# A minibinder for a Salinigranum sucrose-phosphatase domain protein

The target was a sucrose-phosphatase C-terminal domain-containing protein from Salinigranum.

Target sequence: MTETDSSLVEQCRREVDELHAFFELWFVGELPQQRTELRRFEGVLAEDFRMIQPSGLTRSRDGIVADVFDAHGAHEDVTVETSTFEPRVVGETCLGTYEEWQTTGEERTGRVATVLFRRAEGTPNGVEWVHLHETWLAE

Starting minibinder: SEIKREFFLIRASRAYRMVVRQGKKFLKAYENAKNGGDIEKAKKALERLIKFIKEFVEILKQQ

Modelled complex:
Amino acid sequence: MTETDSSLVEQCRREVDELHAFFELWFVGELPQQRTELRRFEGVLAEDFRMIQPSGLTRSRDGIVADVFDAHGAHEDVTVETSTFEPRVVGETCLGTYEEWQTTGEERTGRVATVLFRRAEGTPNGVEWVHLHETWLAE
Amino acid sequence: SEIKREFFLIRASRAYRMVVRQGKKFLKAYENAKNGGDIEKAKKALERLIKFIKEFVEILKQQ
């Protein structure tokens, strides 16, 4: 792993961690429900971003942004945590996996995510989300 | 630059809000533990609070 690869990996790990901290604040309703505040999410998605949700449904960039905007405050006491990011550098991109766990009271749900990151100037961590594929984890 | 300053302030504000949230969760878990509740929940809440305090400090260092 080269020095450039190590930098990319750390940028991606930080992006995963920070975006999920943002989602916790968003879902519990502690951030303003404003498009400018949601730019933390919308602004890090590549123009060609696609997501496959745990149901198997493919979502476009605009579709998932709209869904997240509407999910503001929907889970007032959720905790959103991620597992250690497991990277694989592929050329100039980072393909990685992590788990996302959401806890509300005694209820806990998990999903495993596969993500493809690309370098992008002007984003908080220097990367953008190109593709996200999630699968439900058995509890 | 003005763009970088705005980005920093927004990022710092979110980090601050997360610290406040985790602090409230810890205080609740700690009071519960004092009243016979699960001490392990209070320990986990404290660890999470410390994590977000450290992240807030790191963001503040960037300016």
């Amino acid at each position: 792993m080269t020095e450039t690869d190590s930098s990319l990996v750390e940028q991606c790990r930080r992006e995963v961690d920070e975006l999920h901290a943002f989602f916790e604040l968003w879902f519990v309703g502690e951030l303003p429900q404003q498009r400018t505040e949601l730019r933390r999410f919308e602004g890090v998605l590549a123009e060609d971003f696609r997501m496959i949700q745990p149901s198997g449904l493919t979502r476009s960039r605009d579709g998932i942004v709209a869904d997240v905007f509407d999910a503001h405050g929907a889970h007032e006491d959720v905790t959103v945590e991620t597992s250690t990011f497991e990277p694989r550098v592929v050329g100039e991109t980072c393909l990685g996996t992590y788990e996302e766990w959401q806890t509300t009271g005694e209820e806990r749900t998990g999903r495993v995510a596969t993500v493809l990151f690309r370098r992008a100037e002007g984003t908080p961590n220097g990367v953008e989300w190109v593709h996200l594929h999630e699968t439900w984890l058995a509890e | 630059s003005e763009i970088k300053r705005e980005f920093f302030l927004i990022r710092a504000s979110r980090a601050y809000r997360m610290v406040v949230r985790q602090g409230k969760k810890f205080l609740k878990a700690y009071e519960n533990a004092k009243n016979g509740g699960d001490i392990e929940k209070a320990k986990k809440a404290l660890e999470r609070l410390i994590k977000f305090i450290k992240e807030f400090v790191e963001i503040l260092k960037q300016q």

All structures and effects on binding described here were computed rather than measured, and they may be mistaken.

## Helix 2 and the target's acidic patch

The first variant, K51M, came out behind the starting design in the prediction. Binder K51, on helix 2, had no steady contact with the target, yet with methionine there the binder could not be placed reliably. The contacts did not explain this, and the start remained the working design.

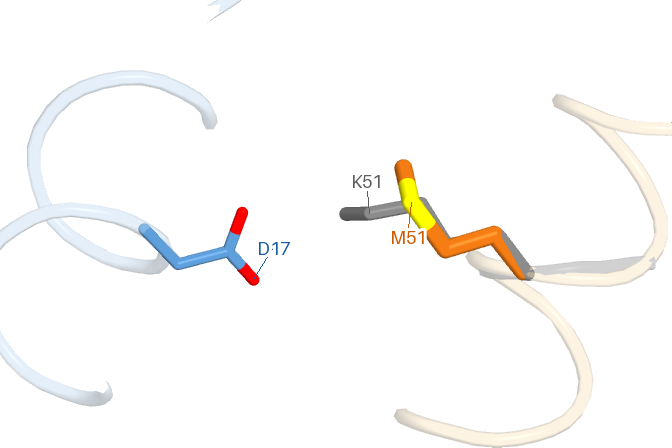
K51M, laid onto the earlier design's pose near target D17, with the old side chain gray, the new one orange and the target's residues blue. The close-ups each come from a single predicted structure, whose polar contacts are dashed; the text follows the consensus of the predictions, so the two can differ.

R48K was far inferior by the score. Binder R48 reached from helix 2 to form salt bridges with target E24 and E81, lay against T79 and E81, and hydrogen-bonded to the backbone of V80. The lysine variant had no dependable binding mode. Since the charge was preserved, the site probably needed arginine's flat guanidinium group, which can donate hydrogen bonds in several directions.

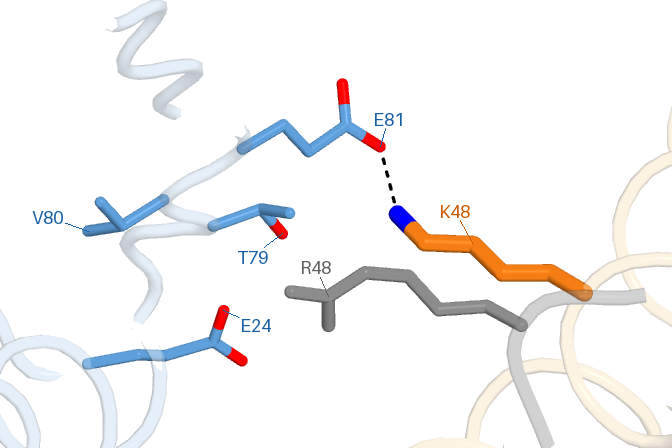
R48K beside target E24, T79, V80 and E81.

With R48V, predicted binding was reduced. Valine is short and nonpolar, with no means of replacing the salt bridges to target E24 and E81, and the binder's position became uncertain.

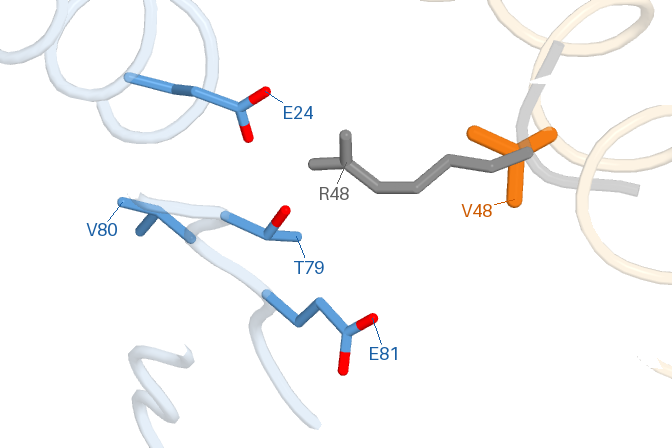
R48V with target E24, T79, V80 and E81.

The paired edit F7L/R48K came out behind the working design. Binder F7, on helix 1, had no steady partner at this stage, while the lysine again replaced a well-connected arginine. The setback was smaller than for R48K alone, but neither variant gave a trustworthy complex to show why.

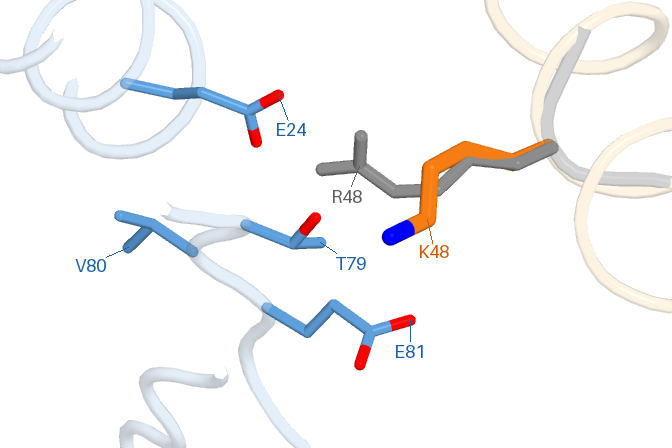
R48K from the paired variant, laid onto the earlier design's pose with target E24, T79, V80 and E81.

F7A/R48Y was expected to be a weaker binder too, and its placement was unresolved. Tyrosine offers length and a hydrogen-bond donor but no positive charge for target E24 and E81. Its effect could not be separated from that of the alanine, and the working design kept F7 and R48.

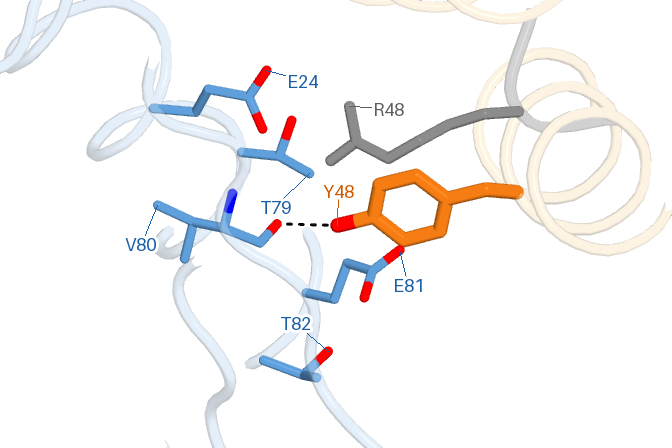
R48Y among target E24, T79, V80, E81 and T82.

## The middle of helix 1 and the tip of helix 2

M18I was inferior by the score. Binder M18, on helix 1, rested against A21, E24 and L25 of a target helix, whereas the isoleucine variant found no convincing fit. Both side chains are hydrophobic, so shape was the likely issue: methionine is slim and flexible, while isoleucine branches next to the backbone.

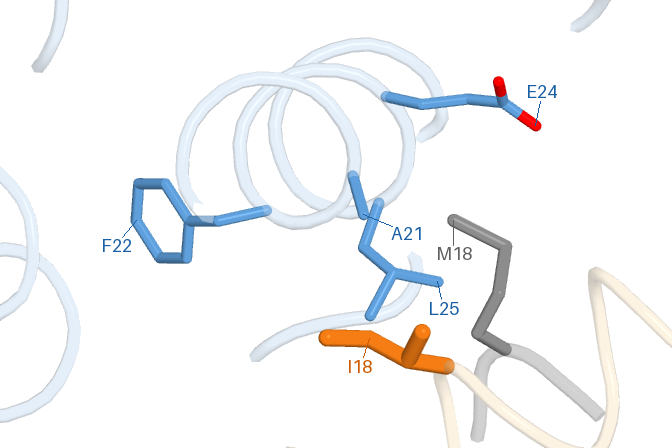
M18I facing target A21, F22, E24 and L25.

Q62E improved predicted binding and became part of the working design. Binder Q62, at the end of helix 2, had no steady contact, and the glutamate only grazed target R14. Elsewhere, binder F7 settled against target G122 and T123, binder R11 met target P124, and binder F52 left target A21. Attraction to the target's arginine may have helped, but so marginal a contact was thin evidence.

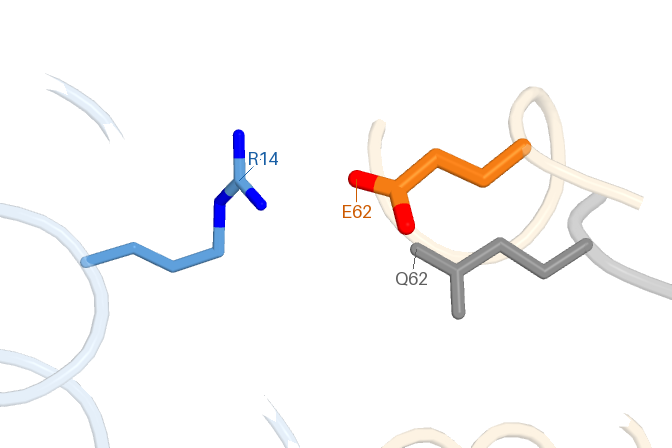
Q62E near target R14.

## The far end of helix 1

R21Y/Q22Y came out far ahead in the prediction, and both edits were carried forward. Binder R21 had made salt bridges with target E24 and E30, leaned on both and on V28, and hydrogen-bonded to the backbone of V78. Binder Y21 instead lay against target L25, V28 and E30. Binder Y22 kept the glutamine's hydrogen bond to target E24 and added packing against it.

Binder R14 also gained packing against target E18, A21 and L25 while losing a salt bridge to E37. The salt bridge from binder K41 to target E106 disappeared, as did the hydrogen bond from binder R48 to target V80. Covering nonpolar surface with rings apparently outweighed these polar losses, although the gain could not be assigned to either tyrosine alone.

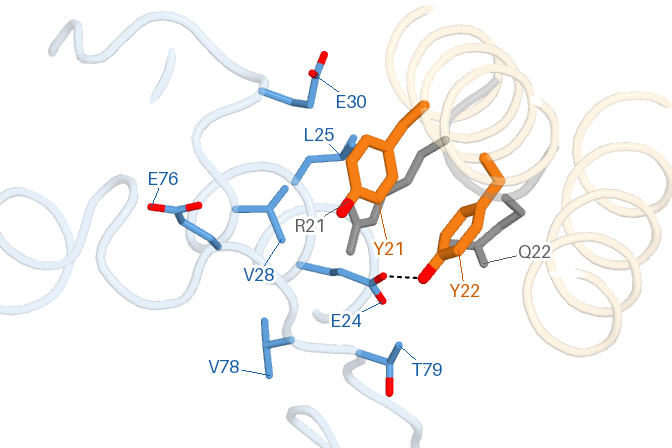
R21Y/Q22Y with target E24, L25, V28, E30, E76, V78 and T79.

With Y21N, the modelled interface deteriorated sharply. The asparagine hydrogen-bonded to target E24 and still touched L25, but no longer reached V28 or E30. Binder R17 gained contact with target L25 as binder R14 lost it, and binder K25 formed a salt bridge with target E24. The new polar links seemed a poor exchange for the surface the ring had covered.

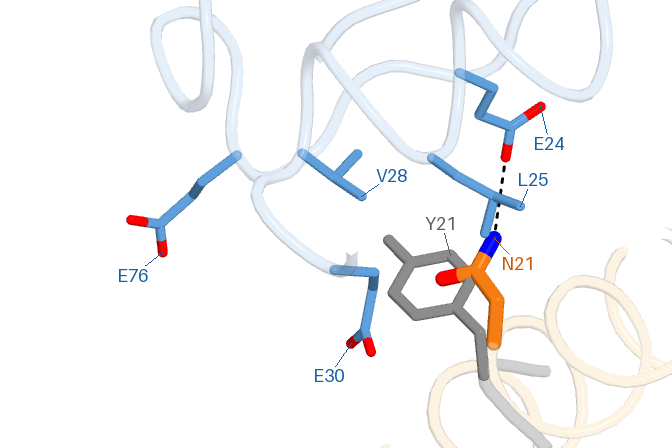
Y21N with target E24, L25, V28, E30 and E76.

## The start of helix 1 and the neighboring target loop

R11Q greatly reduced predicted binding. Binder R11 had formed a salt bridge with target E18, hydrogen-bonded to N125, and rested against target R14, E18 and P124. Glutamine merely brushed target R14 and E18, and the binder shifted, losing contacts at its own F7 and R14. The arginine therefore looked like an anchor, worth more than any relief from removing a positive charge beside target R14.

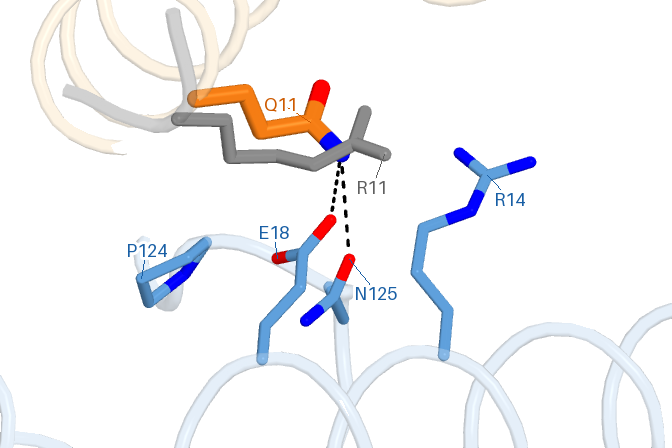
R11Q with target R14, E18, P124 and N125.

F7E came out behind the working design. The binder's phenylalanine had covered G122, T123 and P124 in a target loop. Glutamate stayed against T123 and P124 and hydrogen-bonded to the backbone of G122, while salt bridges appeared from binder R14 to target E18 and from binder K24 to target E30. The loss despite these additions suggested that the loop was better matched by an aromatic face than by a carboxylate, which is costly to strip of water.

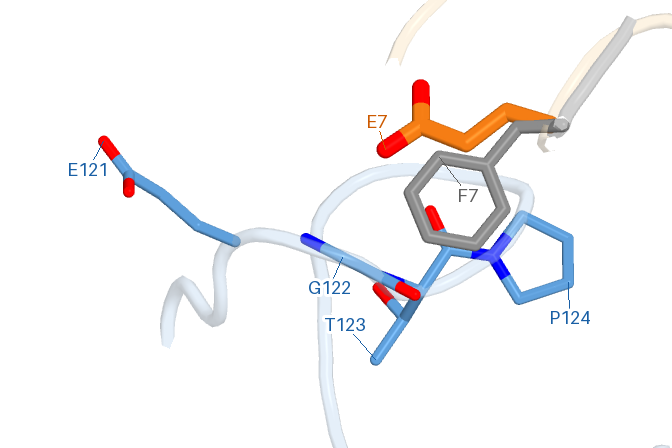
F7E beside target E121, G122, T123 and P124.

## The central face along the target helix

R14F/R48M was expected to be a much weaker binder. Binder R14, on helix 1, had spanned target E18, A21, F22 and L25, of which phenylalanine retained only A21 and F22. Binder M48 made no steady contact, giving up the salt bridges to target E24 and E81 and the packing against T79. Binder R11 lost its hold on target R14 and E18, while binder E6, F7 and I10 picked up target R39, G43 and R40, respectively. Either edit, or both, could have driven the loss.

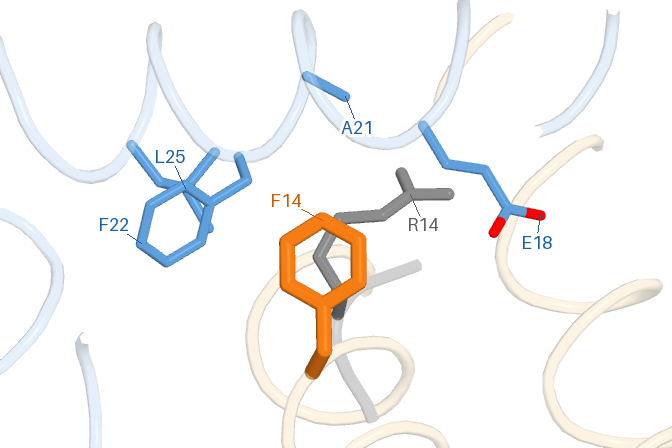
R14F facing target E18, A21, F22 and L25.

Y22N was inferior by the score. The tyrosine had both hydrogen-bonded to and leaned on target E24, and asparagine hardly reached it, probably because it was too short. Binder R14 also traded its packing against target E18, A21 and L25 for a salt bridge with E37, and binder K24 paired with target E30.

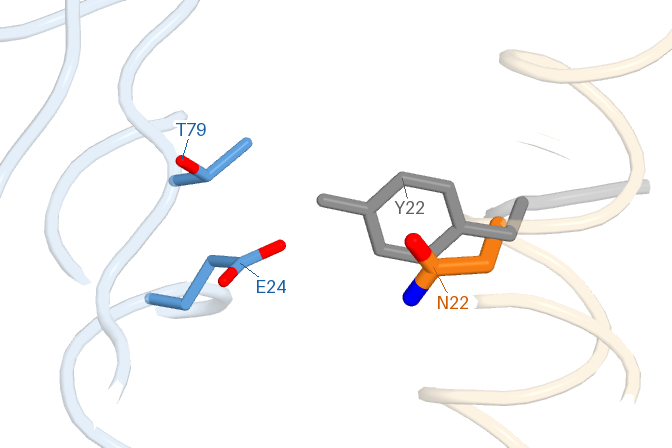
Y22N with target E24 and T79.

R17F/Y21F fell far behind in the prediction. Binder R17, on helix 1, had hydrogen-bonded to the backbone of target E30 and touched L31, while binder Y21 covered target L25, V28 and E30. The variant could not be positioned with any certainty. It lacked both the arginine's charged donor group and the tyrosine's hydroxyl, so the value of the hydroxyl alone remained unknown.

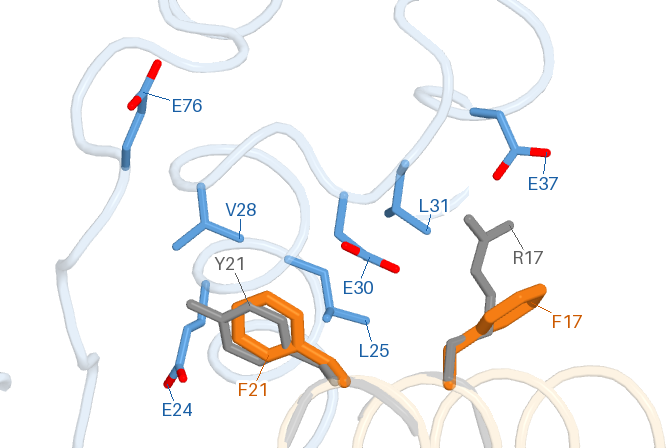
R17F/Y21F with target E24, L25, V28, E30, L31, E37 and E76.

With Y21E, predicted binding was greatly reduced, and no reliable complex emerged. The edit removed the ring from target L25 and V28 and would have put a negative charge near E24 and E30. Lost coverage was a plausible cause shared with Y21N, perhaps compounded here by repulsion.

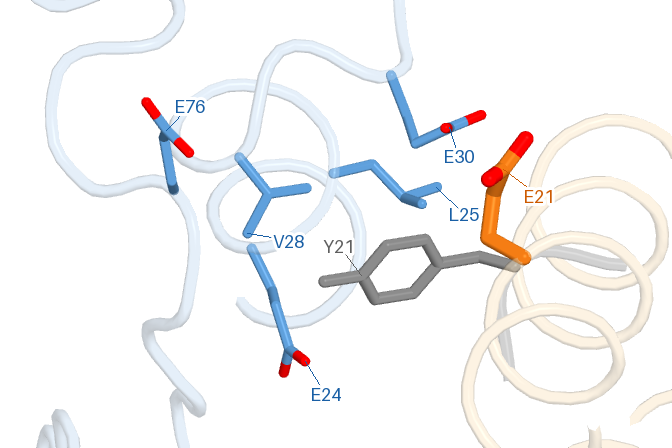
Y21E, laid onto the earlier design's pose with target E24, L25, V28, E30 and E76.

R14I improved the modelled interface and was kept. Isoleucine gave up the arginine's contact with target E18 but retained A21, F22 and L25, a nonpolar patch that plausibly suited a compact hydrophobic side chain. Binder R17 gained contact with target L25, and binder F52 returned to target A21. Binder R48 recovered its hydrogen bond to the backbone of target V80 but lost its salt bridge to E81.

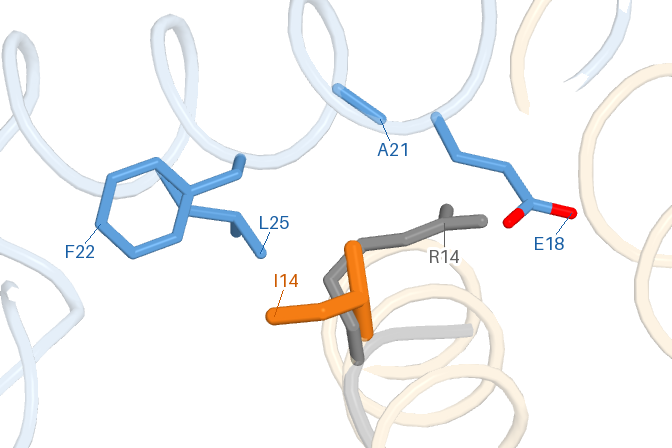
R14I facing target E18, A21, F22 and L25.

## The whole interface

The best design carried R14I/R21Y/Q22Y/Q62E. It came out far ahead of the start, and its interface was predicted with confidence.

Final minibinder: SEIKREFFLIRASIAYRMVVYYGKKFLKAYENAKNGGDIEKAKKALERLIKFIKEFVEILKEQ

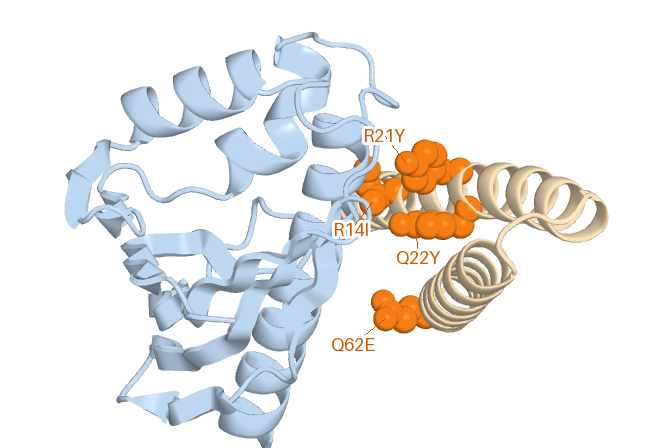
The final complex, with the target pale blue, the binder pale orange and the side chains that differ from the start as orange spheres.

The predictions favored a binder that covered the nonpolar surface of target A21, F22, L25 and V28, despite the many acidic residues around it. Helix 1 did this with a compact isoleucine at 14, a flexible methionine at 18 and a tyrosine at 21, while a tyrosine at 22 reached target E24. Binder F7 supplied an aromatic face for the target loop from G122 to P124. Binder R17 lay against target L25 and L31, though it was never edited alone.

Arginine was favored at two binder positions where it combined a salt bridge with a hydrogen bond: 11, facing target E18 and N125, and 48, facing target E24 and the V80 backbone. Glutamate at binder position 62 and lysine at 51 were also preferred, for reasons the contacts left unclear.

The predictions argued against replacing those two arginines, even with lysine at 48. They also disfavored isoleucine at 18, short polar side chains at 21 or 22, and glutamate at 7 or 21. Salt bridges gained elsewhere did not make up for lost aromatic packing.